# Side-chain chemistry at a nanobody interface with a YozE SAM-like protein

The target was a YozE SAM-like domain-containing protein from Bacteroidota.

Target sequence: MDSIVEVLNSIKQRPAMYIGRDSISCLKAFLDGWYFRNPTGVVDTDVMNKFQDWTEKKYSTKSSKSWSDILLYNSQDESKALELFFKDFDEFIDNHKLDG

Starting nanobody, numbered sequentially along its chain: QVQLVESGGGLVQAGGSLRLSCAASRSDSHLLLVGWYRQAPGKQRELVADITLFGKTTYADSVKGRFTIARDNAKNTAYLQMNSLKPEDTAVYYCNAVVLSEDIEDLWGQGTQVTVSS

In silico complex, binder last:
């Protein structure tokens, strides 16, 4: 069974194959469906919950917007928001080294 | 209990090559961010190279052009290819990784000695 790591790498390389469009909204919908069907999703869900929290801090949002809506708002473009997601996710992981 | 397992160190003549490997000890864990650090006697540990989840690499100036960091996600392993080795590269090399297992953890390997003779 694929992990969140393998899924995100696959989507980054070939978005049209997995999510149909270069769109952060499509990525969000895909991941929501993937988590629904993933028997090991508890650990992977915690990763995305931590990413949600980190995104709220980075963009200083007080609303209950999802990470996808936060990035879409800041990019004003579905494709640019998707590019920003991959940049931000790498940064989020890098901050775990600083937090440890 | 996830551990990082390093291999590939040893003794080599100047100008030679070595490839270091770093793997997570459990098959159900995944390397997210991997870096190699080194520490020579009497010196502080320094970053040599790292590679992010999505493939962005960073290198210390002293190793640029000679060392290459890479990852093989199918094998859950990261590699440091060290070419054109110099005596100044002699150090203990440590793998550090952010690893996804039961949680996200920042882990260090035990270190592997690299010795470059003149």
């Amino acid at each position: 069974m694929d992990s969140i790591v393998e899924v995100l790498n696959s989507i980054k390389q070939r978005p049209a194959m997995y999510i149909g469009r270069d769109s952060i909204s499509c990525l969000k919908a895909f991941l929501d469906g993937w988590y629904f069907r993933n028997p090991t999703g508890v650990v992977d869900t915690d990763v995305m919950n931590k990413f949600q929290d980190w995104t709220e801090k980075k963009y200083s949002t007080k609303s209950s917007k999802s990470w996808s809506d936060i990035l879409l708002y800041n990019s004003q473009d579905e494709s640019k928001a998707l590019e920003l997601f991959f940049k931000d996710f790498d940064e989020f992981i890098d901050n775990h080294k600083l937090d440890g | 209990q996830v551990q990082l397992v390093e291999s590939g160190g040893g003794l080599v003549q100047a100008g030679g090559s070595l490839r270091l490997s770093c793997a997570a000890s459990r098959s159900d864990s995944h390397l997210l961010l991997v870096g190699w650090y080194r520490q020579a006697p009497g010196k502080q540990r320094e970053l040599v190279a790292d590679i992010t989840l999505f493939g962005k690499t960073t290198y210390a100036d002293s190793v640029k052009g000679r060392f290459t960091i890479a990852r093989d996600n199918a094998k859950n392993t990261a590699y440091l290819q060290m070419n054109s080795l110099k005596p100044e590269d002699t150090a203990v090399y440590y793998c550090n990784a952010v690893v996804l297992s039961e949680d996200i953890e920042d882990l260090w390997g035990q270190g592997t000695q690299v010795t470059v003779s003149s």

Every statement about binding here came from a computed assessment of the interface, and neither structures nor outcomes were measured.

## 1. Asp103 to Trp

Mutating the binder's Asp103 to Trp, in CDR3, was predicted to diminish binding, so the starting design remained the incumbent. The aspartate had formed a salt bridge with target Lys50, whereas the neutral indole only grazed target Val43. Binder His30 and Leu100 also lost their contacts with target Ser3 and Val47, respectively. A charge pair had apparently been traded for bulk that found little to rest against.

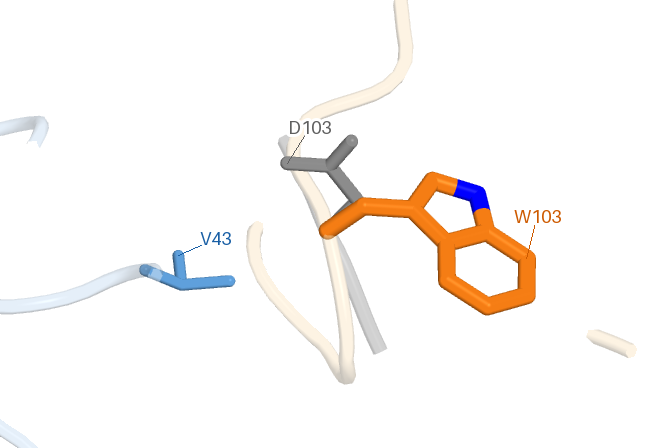
Binder Asp103 to Trp near target Val43, with the old binder laid onto the new pose, the old side chain in gray, the new one in orange and the target residue in blue. Dashes in these pictures mark polar contacts in a single prediction; a bond that most other predictions lack is treated as absent in the text.

## 2. Leu32 to Ile

In CDR1 of the binder, Leu32 to Ile was predicted to destabilize the complex severely. The leucine had lain against target Val5 and Ile93, and the variant could not be placed reliably on the target. Isoleucine is similarly hydrophobic but branches closer to the backbone, so shape may have mattered, although there was no trustworthy structure to confirm this.

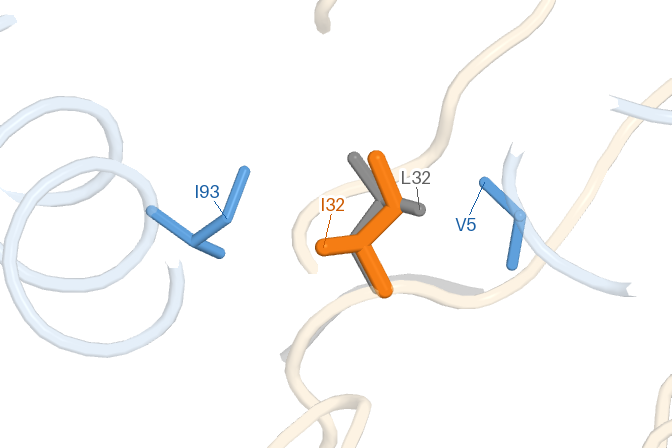
Binder Leu32 to Ile, with target Val5 and Ile93.

## 3. Thr52 to Ser

The binder's CDR2 mutation Thr52 to Ser was predicted to boost binding, and this variant became the incumbent. Threonine had pressed against target Asp90 and formed a hydrogen bond with it. Serine, which keeps the hydroxyl but lacks the methyl group, made only marginal contact with that aspartate. The contacts did not explain the gain.

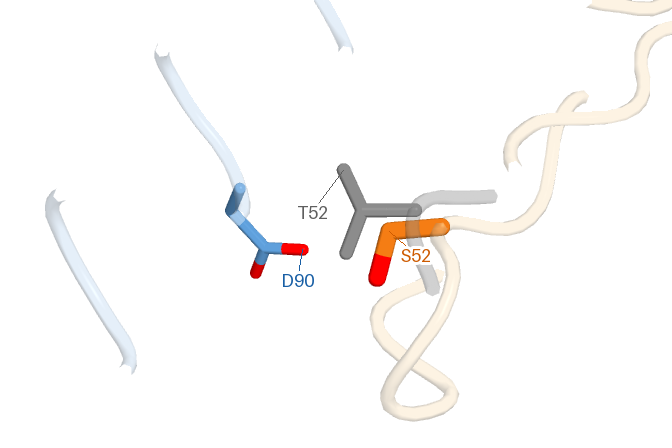
Binder Thr52 to Ser, beside target Asp90.

## 4. Ser52 to Arg

At the same binder position, Ser52 to Arg was predicted to stabilize the complex further and was carried forward. Where serine had scarcely reached target Asp90, arginine rested against it and formed a salt bridge with target Asp94. These aspartates lay about one helical turn apart, making an acidic patch suited to a long, positive side chain. The new charge pairing probably outweighed the loss of a contact between the binder's framework Asn73 and target Val5.

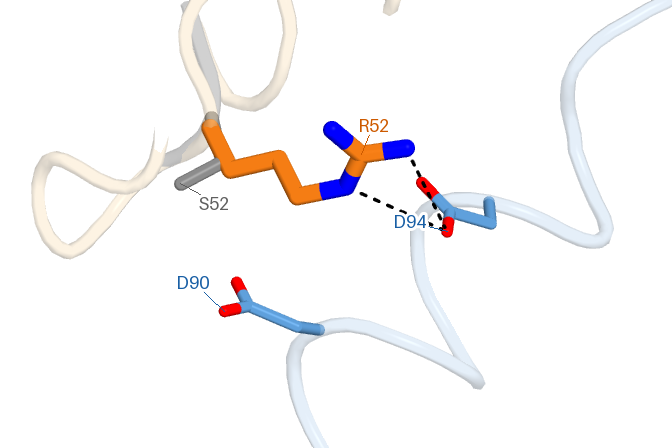
Binder Ser52 to Arg, with target Asp90 and Asp94.

## 5. Phe54 to Tyr

Changing the binder's Phe54 to Tyr, in CDR2, was predicted to diminish binding sharply. Phenylalanine had nestled among target Leu8, Asn9, Lys12, Phe86, Phe89 and Asp90. Of these, tyrosine retained only Asn9, Lys12 and Phe86. Burying a hydroxyl is costly without a hydrogen-bond partner, and the added group may have kept the ring from settling into this partly hydrophobic pocket.

Binder Leu33 also drew away from target Asp94, and binder Arg52 from target Asp90. New contacts from binder Leu53 to target Asn9 and from binder Ile104 to target Val47 evidently did not compensate.

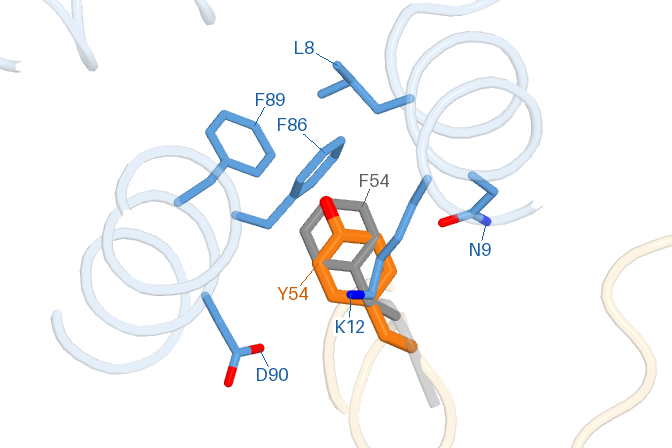
Binder Phe54 to Tyr, among target Leu8, Asn9, Lys12, Phe86, Phe89 and Asp90.

## 6. Ile104 to Ser

The variant carrying Ile104 to Ser in the binder's CDR3 was predicted to destabilize the complex greatly. In the incumbent, isoleucine had leaned on the rings of target Phe92 and His96. With serine, no dependable arrangement of the two proteins emerged. A small polar side chain probably could not replace the nonpolar surface that had covered those rings.

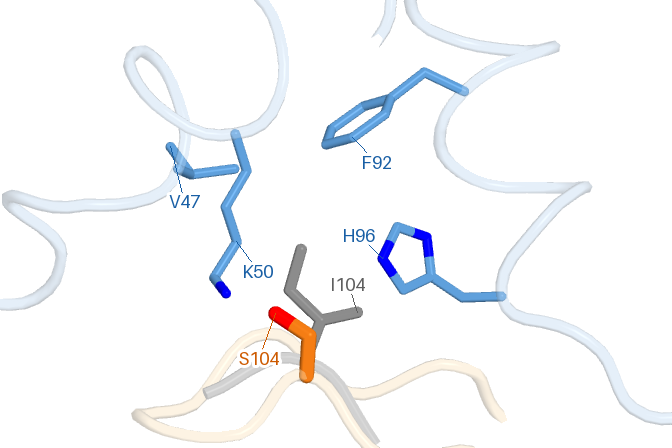
Binder Ile104 to Ser, with the variant laid onto the earlier design's pose near target Val47, Lys50, Phe92 and His96.

## 7. Leu53 to Ile

Leu53 to Ile, in the binder's CDR2, was predicted to boost binding, giving a new incumbent with both Arg52 and Ile53. Like leucine, isoleucine touched target Val5 and Phe89 and made a backbone hydrogen bond to target Asn9, but it exchanged contact with target Ile93 for Asp90.

Next door, binder Arg52 gained a salt bridge with target Asp90 and closer contact with target Asp94, while binder Asn73 returned to target Val5. The benefit may therefore have been partly indirect, with the new branching seating the loop so that the arginine engaged both aspartates. The same substitution had fared very differently at binder position 32, a reminder that a conservative change depends on its surroundings.

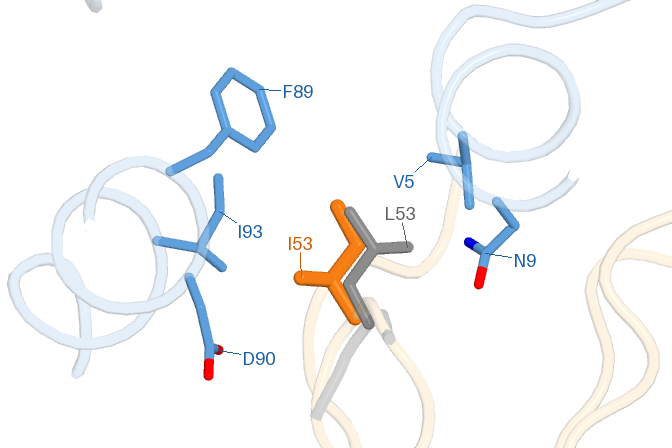
Binder Leu53 to Ile, with target Val5, Asn9, Phe89, Asp90 and Ile93.

## 8. Leu33 to Pro

The binder's CDR1 mutation Leu33 to Pro was predicted to diminish binding greatly. Proline kept leucine's contact with target Lys97 and added target Ile93, while binder Leu32 and Ile53 picked up target Val5 and Ile93, respectively. However, the hydrogen bonds from the binder's Ile53 backbone to target Asn9 and from binder Asp106 to the backbone of target Leu98 disappeared, as did the contact of binder Asn73 with target Val5. Proline restricts the backbone and lacks an amide hydrogen, so it may have distorted the binding surface beyond its own position.

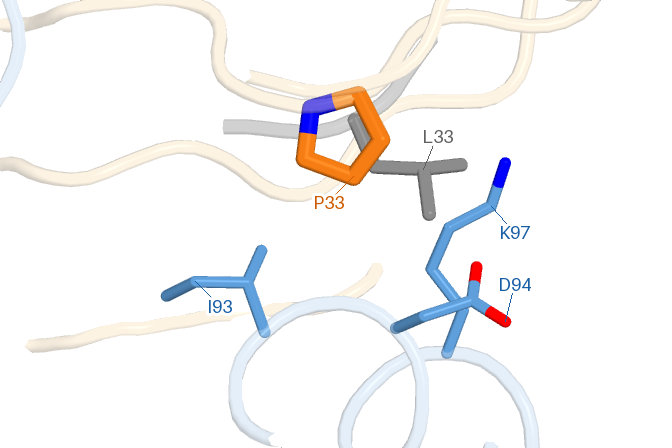
Binder Leu33 to Pro, with target Ile93, Asp94 and Lys97.

## 9. Ile104 to His

Mutating the binder's CDR3 residue Ile104 to His was predicted to destabilize the complex strongly. In this incumbent, isoleucine lay against target Lys50 as well as Phe92 and His96. The histidine variant had no convincing docked position, so its contacts could not be read. Taken with the serine result, this suggested that size alone was insufficient, and that a flat, polar ring was a poor substitute for an aliphatic side chain.

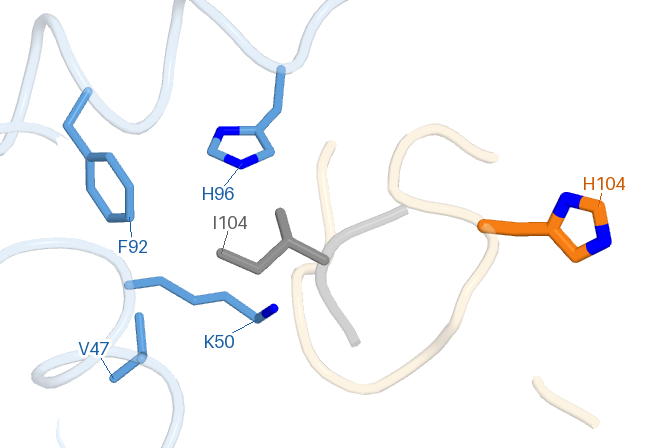
Binder Ile104 to His, with the variant superimposed on the earlier design's pose near target Val47, Lys50, Phe92 and His96.

## 10. Ile104 to Val

At the same binder site, Ile104 to Val was predicted to diminish binding by a wide margin. Valine still met target His96 but no longer reached target Lys50 or Phe92. Because valine preserves isoleucine's branching and nonpolar character while being one carbon shorter, the likely problem was reach. All the substitutions here were consistent with a need for both length and hydrophobicity.

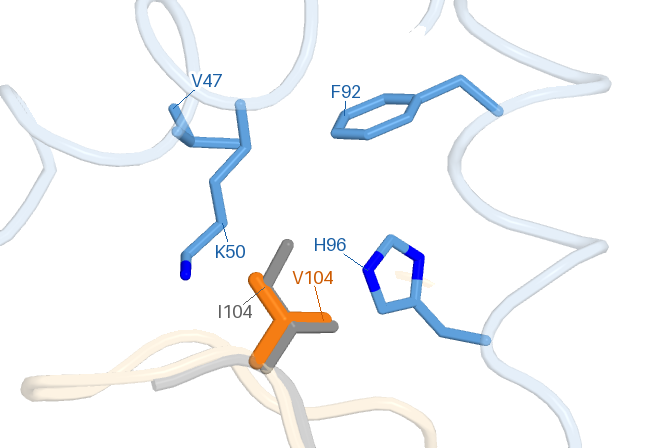
Binder Ile104 to Val, with target Val47, Lys50, Phe92 and His96.

## 11. Glu102 to Lys

Glu102 to Lys, a charge reversal in the binder's CDR3, was predicted to leave binding essentially unchanged, and the incumbent was kept. Both side chains merely brushed target Val43 and Asp46. A lysine near an aspartate might look attractive, but this position was probably too peripheral for its charge to matter much.

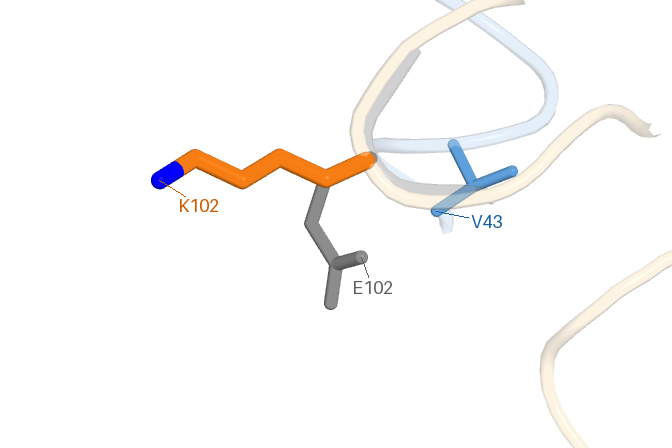
Binder Glu102 to Lys, near target Val43.

## 12. Arg52 to His

Changing Arg52 to His in the binder's CDR2 was predicted to destabilize the complex markedly. Histidine stayed in contact with target Asp90 and Asp94, but a hydrogen bond to the latter replaced arginine's salt bridges to both. Binder Ile53 shifted from target Asp90 to Ile93, and binder His30 gained contact with target Val5. Histidine is shorter and mostly uncharged at neutral pH, so the loss of charge pairing was the likeliest cause.

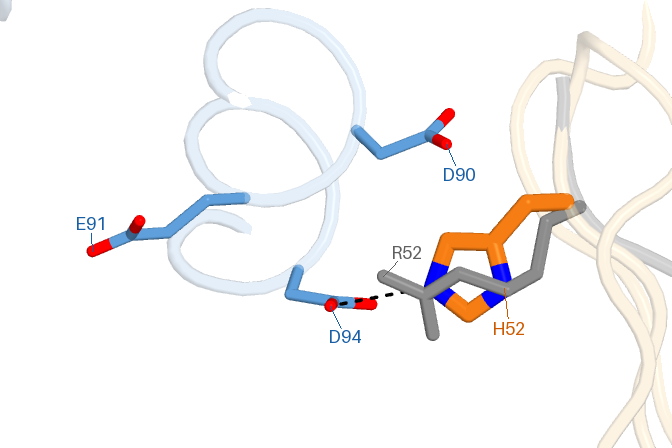
Binder Arg52 to His, with target Asp90, Glu91 and Asp94.

## 13. Asp28 to Ala

The binder's Asp28 to Ala mutation, in CDR1, was predicted to have little effect on the stability of the complex and was not retained. Aspartate had only skimmed target Val43, and alanine made no consistent contact with the target. Removing the carboxylate presumably cost little because it had no real partner across the interface.

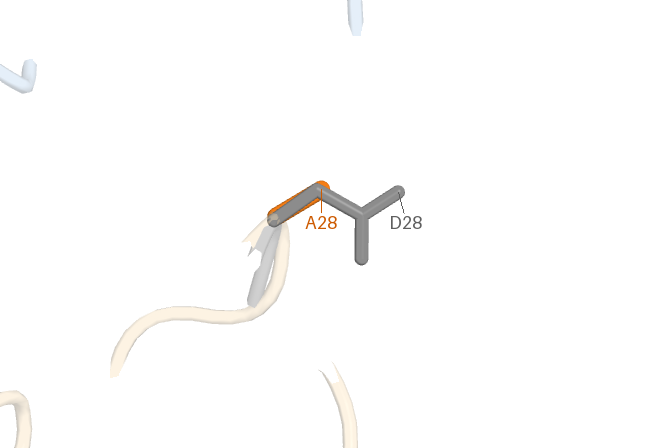
Binder Asp28 to Ala, with no target residue close enough to be drawn.

## 14. Leu33 to Val

Leu33 to Val, in the binder's CDR1, was predicted to diminish binding. Valine preserved the contact with target Lys97, and the differences lay elsewhere. Binder Leu32 gained target Val5, but binder Asn73, Val98 and Ile104 lost target Val5, Ile93 and Lys50, respectively. As with proline, the scattered losses suggested that leucine helped to set how the binder sat against the target.

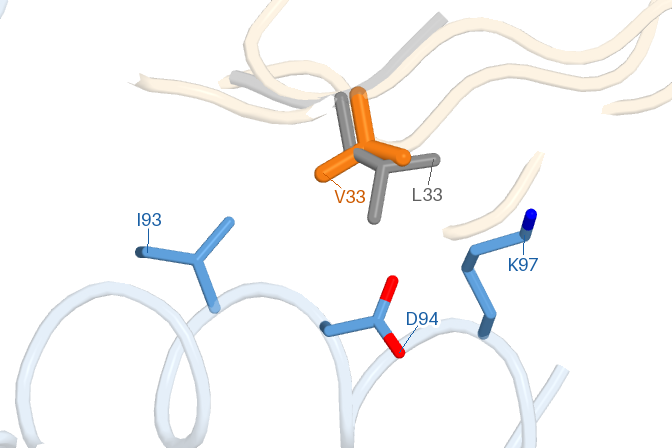
Binder Leu33 to Val, with target Ile93, Asp94 and Lys97.

## 15. Asn96 to Leu

At the base of the binder's CDR3, Asn96 to Leu was predicted to destabilize the complex severely. Asparagine had hydrogen-bonded to target Lys97 in the starting design but had no persistent target contact in the incumbent. Leucine settled against that lysine, binder Leu33 and Ile53 gained target Ile93, and binder Asp106 formed a hydrogen bond to target His96.

Against these gains, binder Val98, Ile104 and Asn73 parted from target His96, Phe92 and Val5, respectively. The leucine may have displaced CDR3 from more valuable interactions, although the mixed changes did not establish a cause.

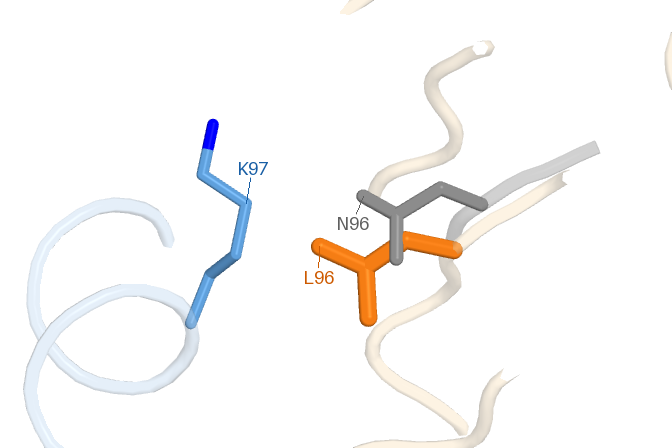
Binder Asn96 to Leu, beside target Lys97.

## 16. Phe54 to Gly

The variant with Phe54 to Gly in the binder's CDR2 was predicted to diminish binding drastically. The ring's contacts with target Leu8, Asn9, Lys12, Phe86, Phe89 and Asp90 gave way to a backbone hydrogen bond with target Gln13. Its neighbours loosened too: binder Arg52 no longer lay against target Asp94, and binder Ile53 lost target Asp90 and its hydrogen bond to target Asn9. Although binder His30 gained target Val5, emptying the pocket probably removed an anchor for the whole loop.

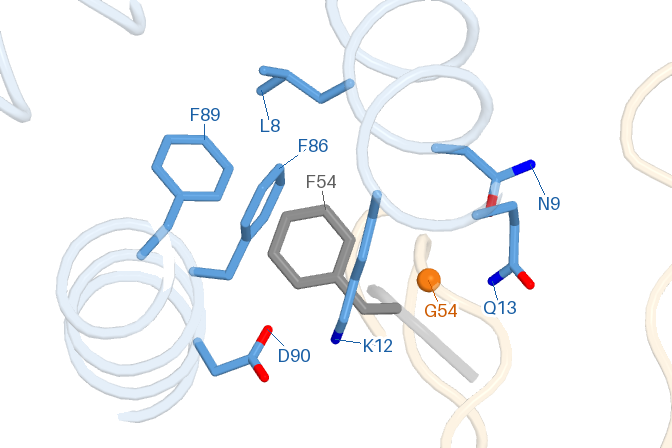
Binder Phe54 to Gly, with target Leu8, Asn9, Lys12, Gln13, Phe86, Phe89 and Asp90.

## 17. Ser101 to Thr

With Ser101 to Thr in the binder's CDR3, predicted binding stayed about the same, and the incumbent stood. Either side chain made only glancing contact with target Val43, so the extra methyl group seemed to have little to engage. Binder Phe54 lost its contact with target Asp90 without evident cost.

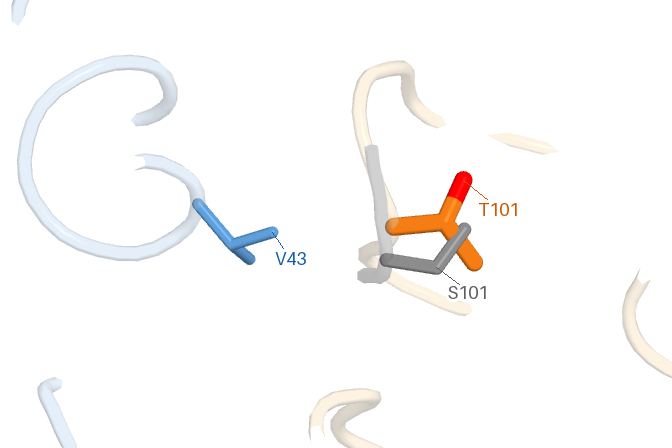
Binder Ser101 to Thr, near target Val43.

## The overall best design

The best design was variant 7, which differed from the start by Thr52 to Arg, reached through serine, and Leu53 to Ile. Together these binder mutations were predicted to boost binding greatly, and the interface was modelled with confidence.

Final sequence: QVQLVESGGGLVQAGGSLRLSCAASRSDSHLLLVGWYRQAPGKQRELVADIRIFGKTTYADSVKGRFTIARDNAKNTAYLQMNSLKPEDTAVYYCNAVVLSEDIEDLWGQGTQVTVSS

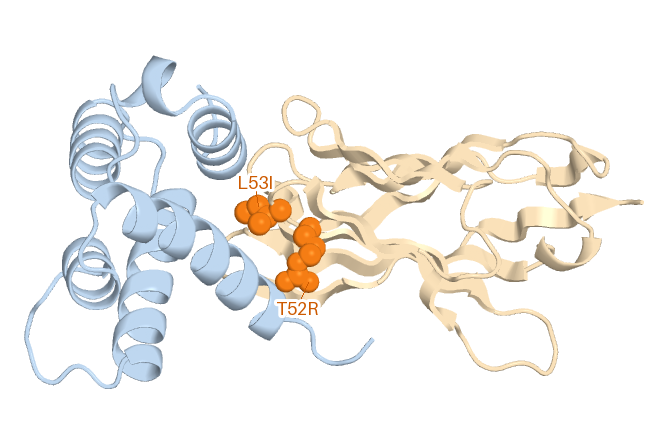
The whole final complex, with the target in pale blue, the binder in pale orange and the changed binder side chains, Arg52 and Ile53, as orange spheres.

## What this target wanted from a binder

In the binder's CDR2, the predictions favored a long, positive arginine at position 52 for target Asp90 and Asp94, and isoleucine at 53 against target Val5 and Phe89. Binder position 54 did best with a plain phenyl ring in the pocket around target Leu8, Phe86 and Phe89. In CDR3, they favored an acidic residue at 103 opposite target Lys50, and the full nonpolar reach of isoleucine at 104 against target Phe92 and His96. Binder Val98, Leu100 and Asp106 also lined the modelled interface but were never mutated.

The predictions also favored keeping binder Leu32, Leu33 and Asn96, possibly to preserve how the loops were seated, while the mutations tried at peripheral binder positions 28, 101 and 102 made little difference. They argued against adding a hydroxyl to the ring at binder position 54 or removing it, putting a shorter or polar residue at 104, introducing proline at 33, and giving up the salt bridges at 52 or 103.